User: The target is bacterial NADH-quinone oxidoreductase subunit C: MTDKPEKPKAAPKVSAKKPVAPSEPPPITDDPIIDRLRQRFPEAVLEAIQLDWPTLRIARDHILQVCRFLRDDAEAQFDFLTDVTGRHIPDAEKPFQVIYHLYSFPRNARLRLKVDLGQDETIPSVVEVWSGANWMEREVYDLFGIRFENHPDLRRLLLPEDWEGHPLRKDYPLLFRYNRWTKEHLNMIPFDPEGEYTGRFE

The starting minibinder is: VDEELLEELREELRRLILESPSMEEGYEVQEEIRRKILEEFRDASLEEMEEIFAELREEAFEAFKEWYKKNQ

Expert: Every structure and effect described here comes from a computed prediction of the interface, not from a measurement.

User: What does Y27H do in the binder's second helix?

Expert: It scores far below the starting design. Binder Tyr27 rests against target Phe80 and Gly132 and hydrogen-bonds to the backbone of Leu81. With histidine, the binder cannot be placed reliably, which suggests that the shorter side chain fails to reproduce this anchor.

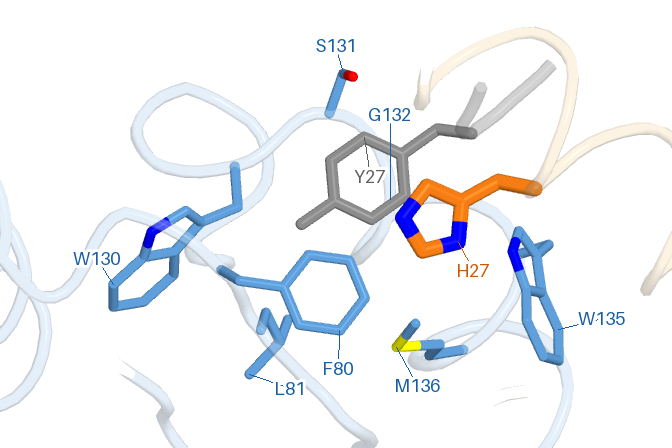
Y27H beside target Phe80, Leu81 and Gly132, with the old side chain gray, the new one orange and target residues blue. Each close-up shows one of several predicted models, with close polar atoms joined by dashes; the text counts only contacts that most of the models share.

User: And F61Y, in the third helix?

Expert: Predicted affinity decreases. Binder Phe61 lies against target Phe80 and Tyr103, whereas Tyr61, in a different binding arrangement, meets Leu157 and Leu158 and hydrogen-bonds to the Leu157 backbone. The original aromatic site may accommodate a hydroxyl poorly.

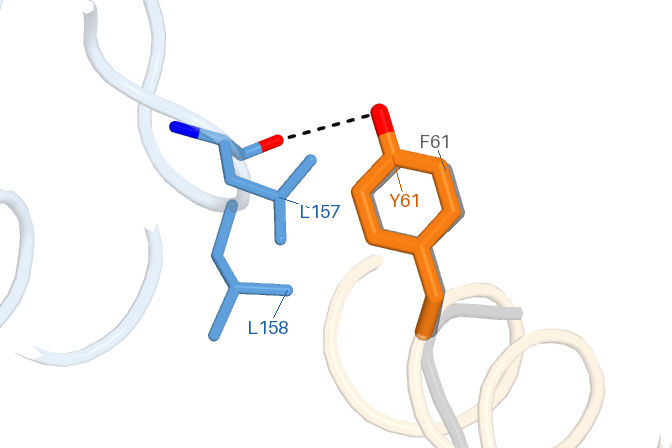
F61Y near target Leu157 and Leu158, with the old binder laid onto the new pose.

User: What about S45V, in the loop before that helix?

Expert: The predicted effect is negative. Neither residue keeps contact with the target, so the cause is probably indirect. The binder shifts, giving its Glu31 a salt bridge to target Arg138 but bringing its Arg35 near that same positive charge.

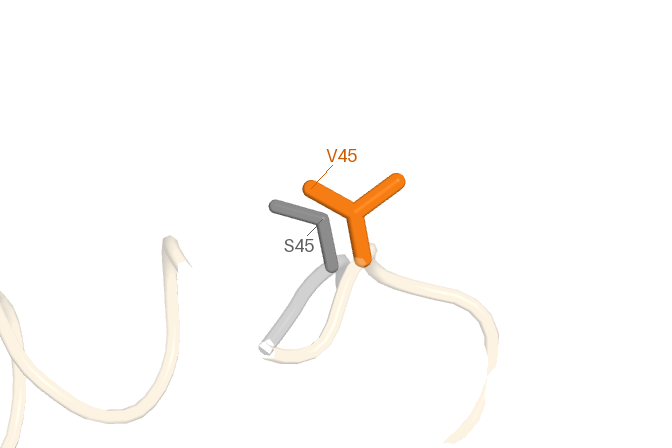
S45V with the old binder laid onto the new pose and no target residue close enough to draw.

User: How does R34Y fare in the second helix?

Expert: Predicted affinity increases greatly, making this mutant the best design so far. Tyrosine keeps the contact with target Trp135 but gives up arginine's salt bridge to Glu139. As the binder shifts, its Arg35 reaches Trp135 and its Leu46 reaches target Leu143 and Leu158. An aromatic partner for tryptophan and more nonpolar packing plausibly outweigh the lost charge pair.

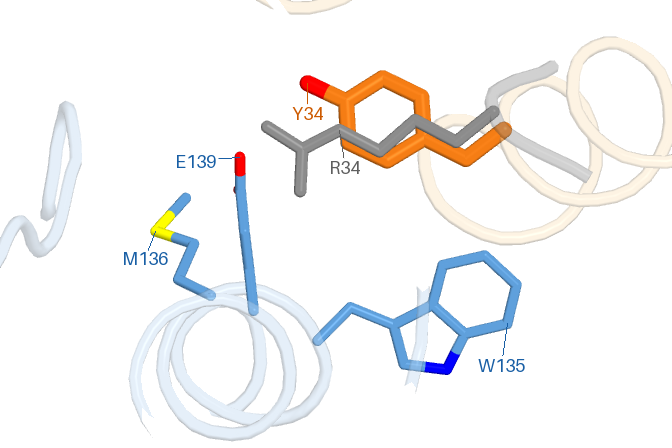
R34Y with target Trp135, Met136 and Glu139.

User: Keeping Tyr34, what does E47R do in the third helix?

Expert: It is computed to be unfavorable. Neither side chain holds a target contact, but binder Arg35 and Leu38 leave target Trp135, and binder Glu24 loses a hydrogen bond to Ser131. Arg35 also approaches target Arg138 and Arg155, which may repel it.

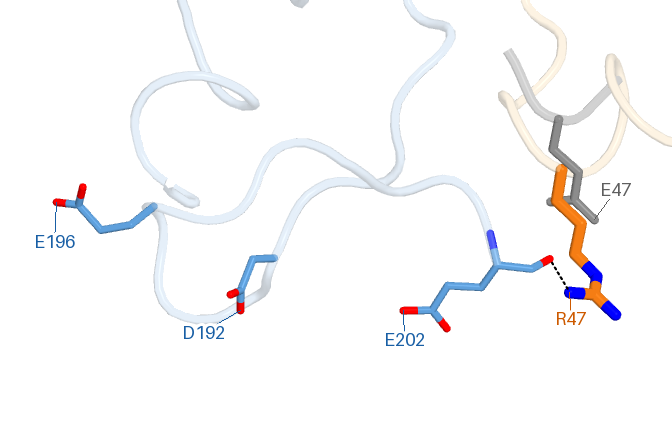
E47R with target Asp192, Glu196 and Glu202.

User: And E47D?

Expert: This also scores below the best design so far. Aspartate only grazes target Arg177, and the binder shifts. Its Gln30 gains contact with target Trp135, but the same Glu24, Arg35 and Leu38 contacts disappear. Negative charge alone therefore seems insufficient to replace glutamate here.

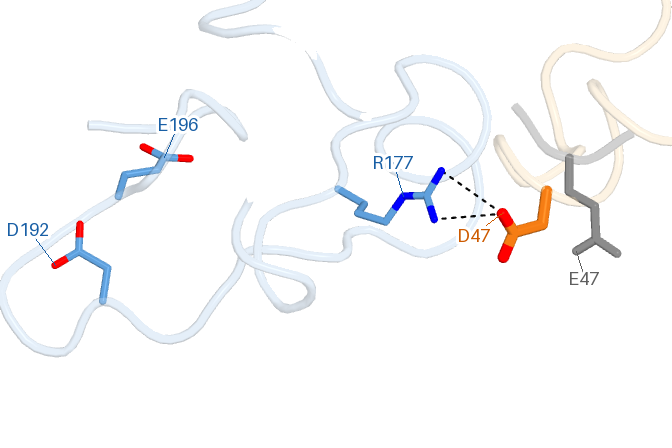
E47D with target Arg177, Asp192 and Glu196.

User: What about E50V, a turn further along?

Expert: The predicted effect is positive, and Val50 is carried forward with Tyr34. Glutamate lay against target Leu143, while valine just brushes Leu143 and Leu158, and binder Phe53 gains contact with Leu157. The benefit may come from removing a charge beside a nonpolar patch.

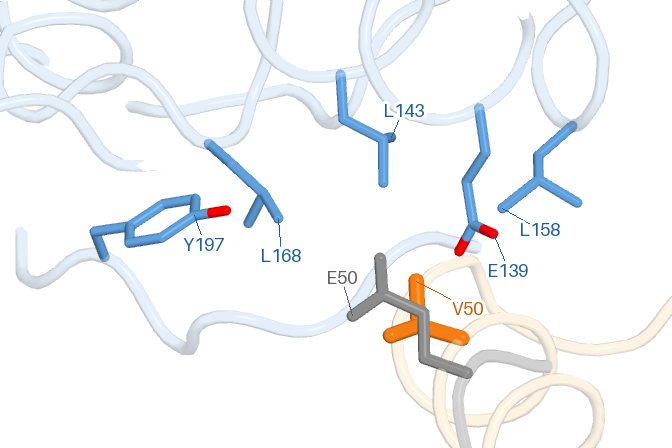
E50V with target Leu143, Leu158 and Leu168.

User: What happens with R10F, M23I, V29A and F64H together?

Expert: The combination is predicted to be helpful, so all four join the best design so far. In the second helix, Ile23 keeps methionine's contact with target Phe105 and adds Asp79 and Phe80. In the third, His64 meets Phe80 and Phe105 as phenylalanine did. Positions 10 and 29, in the first and second helices, have no lasting target contact before or after. Binder Tyr27 also gains target Ser131, and binder Arg57 gains Met136. Broader packing may explain the result, but no single substitution can be credited.

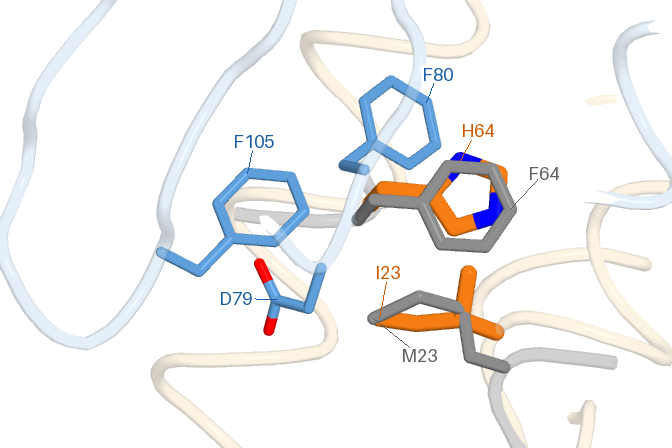
M23I and F64H with target Asp79, Phe80 and Phe105.

User: How does L38R do in the second helix?

Expert: It is predicted to be harmful. Leucine touches target Trp135, whereas arginine hydrogen-bonds to the backbones of Leu157 and Leu158. The shifted binder gains contacts through Gln30 and Tyr34, but its Phe53 loses Leu157 and its Arg57 loses Met136. The new bonds apparently do not repay the disturbed packing.

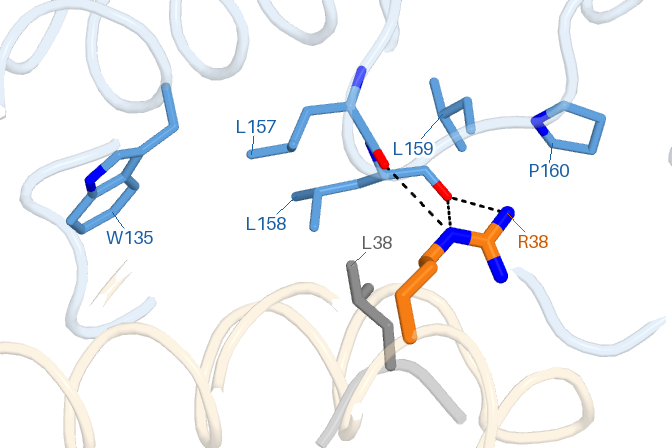
L38R with target Trp135, Leu157 and Leu158.

User: And L46W, at the start of the third helix?

Expert: Predicted affinity is essentially unchanged, and leucine stays. Both side chains touch target Leu143, Leu159 and Pro167, with tryptophan trading Leu158 for Leu168. This nonpolar patch seems to accept extra bulk without rewarding it.

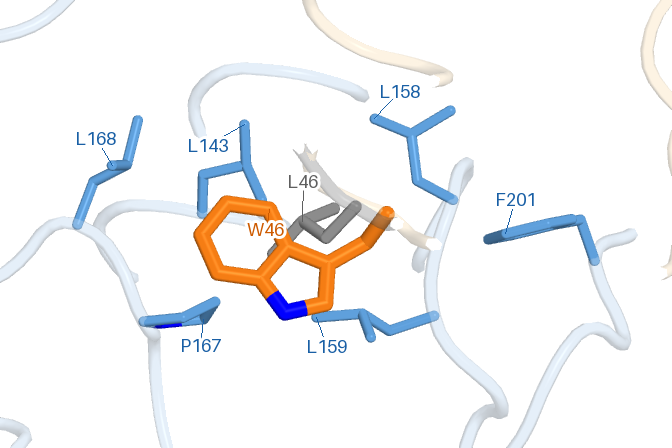
L46W with target Leu143, Leu158, Leu159, Pro167 and Leu168.

User: What does L38Y do?

Expert: The mutant scores below the best design so far. Position 38 leaves target Trp135 for Leu158, Arg180 and Trp181, and its backbone hydrogen-bonds to Arg180. The binder moves, again gaining contacts through Gln30 and Tyr34, while its Ile23 loses Asp79 and Phe105 and its Leu46 loses Leu158. Like arginine, this larger side chain may draw the binder out of a better position.

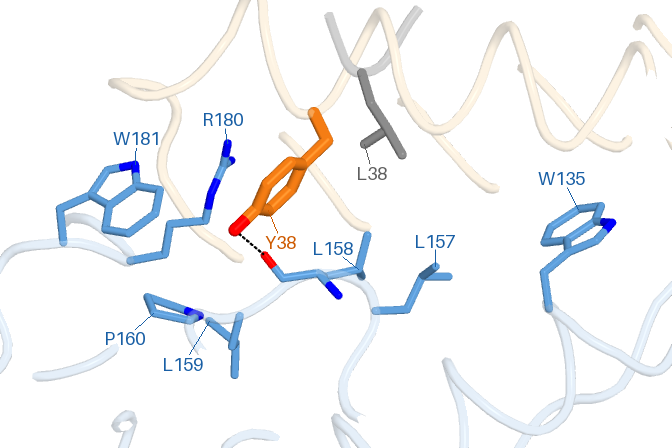
L38Y with target Trp135, Leu158, Arg180 and Trp181.

User: What about Y68H, near the end of the third helix?

Expert: It is predicted to be harmless, but brings no gain and is not kept. Either ring sits against target Phe105 and Pro106, suggesting that this contact does not specifically require tyrosine.

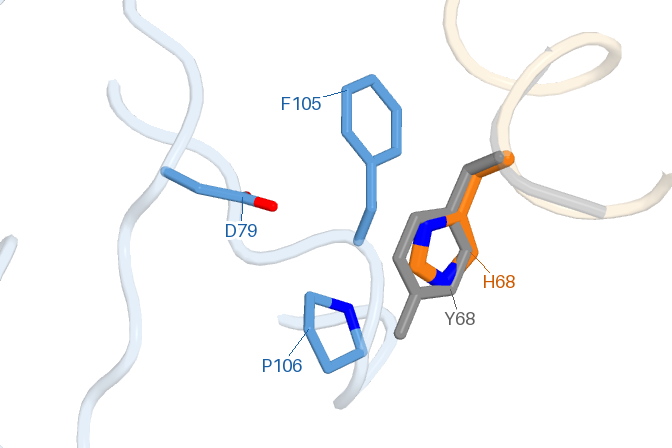
Y68H with target Phe105 and Pro106.

User: And E62A, in the same helix?

Expert: It scores about level with the best design so far, which keeps glutamate. Alanine drops the contact with target Pro5, and binder Leu38 loses Trp135, so neither contact appears decisive by itself.

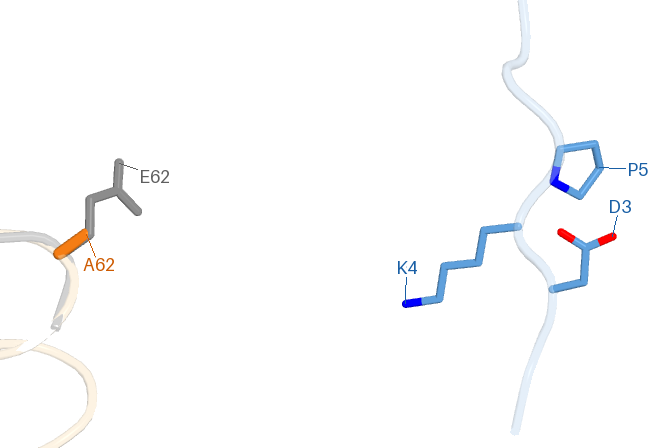
E62A with target Asp3, Lys4 and Pro5.

User: How does F53I fare, also in the third helix?

Expert: Predicted affinity decreases. Phenylalanine spans target Leu157 and Leu158, but isoleucine reaches only Leu158. The binder shifts, bringing its Tyr34 and Leu38 to Leu157 and its Gln30 to Trp135, while Tyr27 loses Ser131, Leu38 loses Trp135 and Arg57 loses Met136. The broad ring probably covers the leucine pair better than a branched chain does.

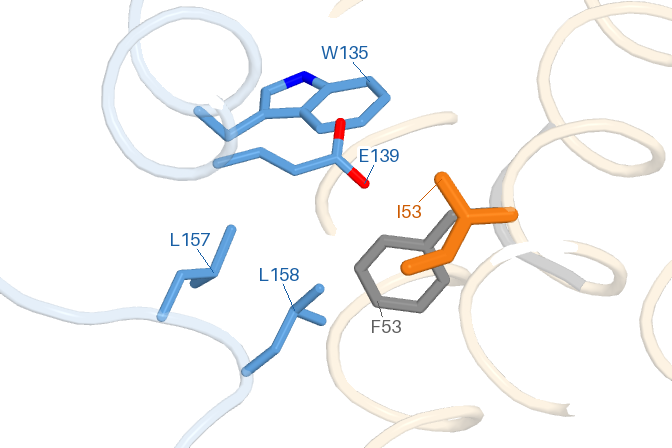
F53I with target Leu157 and Leu158.

User: What happens with I23V, Y27F, E31F and R35A together in the second helix?

Expert: The predicted effect is strongly negative. Val23 only skims target Phe80, losing Asp79 and Phe105. Phe27 retains Phe80 and Gly132 but loses Trp130, Ser131 and the hydrogen bond to Leu81. Phe31 touches target Trp135 as glutamate did, whereas Ala35 no longer reaches it. The binder shifts, its Leu46 and Phe53 lose some leucine contacts, and its Lys65 nears the like charge of target Arg110. A role for the missing Tyr27 hydroxyl would agree with Y27H, but this mutant does not isolate it.

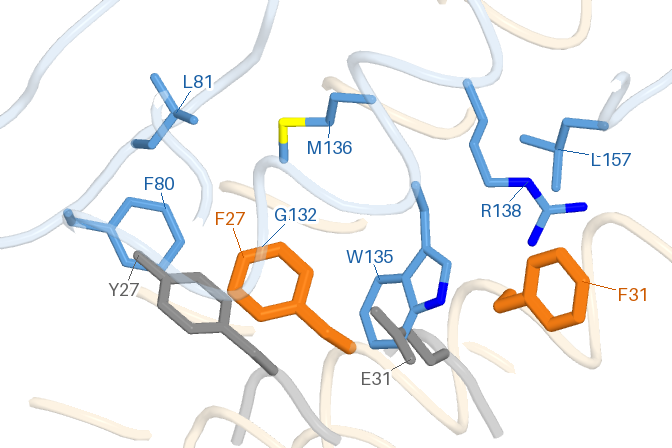
Y27F and E31F with target Phe80, Leu81, Gly132 and Trp135.

User: Which design is best overall?

Expert: The one carrying R10F, M23I, V29A, R34Y, E50V and F64H, which scores far above the start and has a confidently predicted interface: VDEELLEELFEELRRLILESPSIEEGYEAQEEIYRKILEEFRDASLEEMVEIFAELREEAFEAHKEWYKKNQ

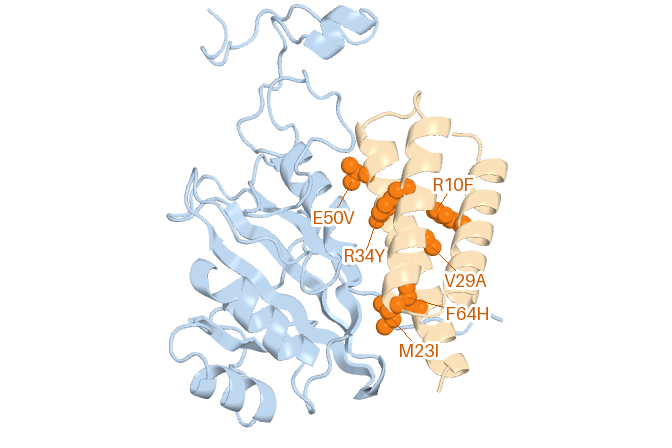
The final complex, with the target pale blue, the binder pale orange and side chains that differ from the start as orange spheres.

User: What does this target want from a binder?

Expert: The predictions favor covering three largely nonpolar areas. Around target Phe80 and Phe105, they favor tyrosine at binder position 27, bonded to the Leu81 backbone, and phenylalanine at 61. Binder Ile23 and His64 pack here too, though their individual value is unknown, and position 68 accepts tyrosine or histidine.

At target Trp135, they favor tyrosine over arginine at binder position 34, with leucine at 38. Across target Leu143, Leu157 and Leu158, they favor leucine or tryptophan at binder position 46, valine over glutamate at 50, and phenylalanine at 53. Binder Arg57 supplies a modelled salt bridge to target Glu139, although no mutant tests it.

The predictions argue against replacing binder Tyr27, adding a hydroxyl at 61, putting larger polar side chains at 38 or removing the ring at 53. They also favor keeping Ser45 and Glu47, since substitutions can rearrange the interface even at positions with no steady target contact.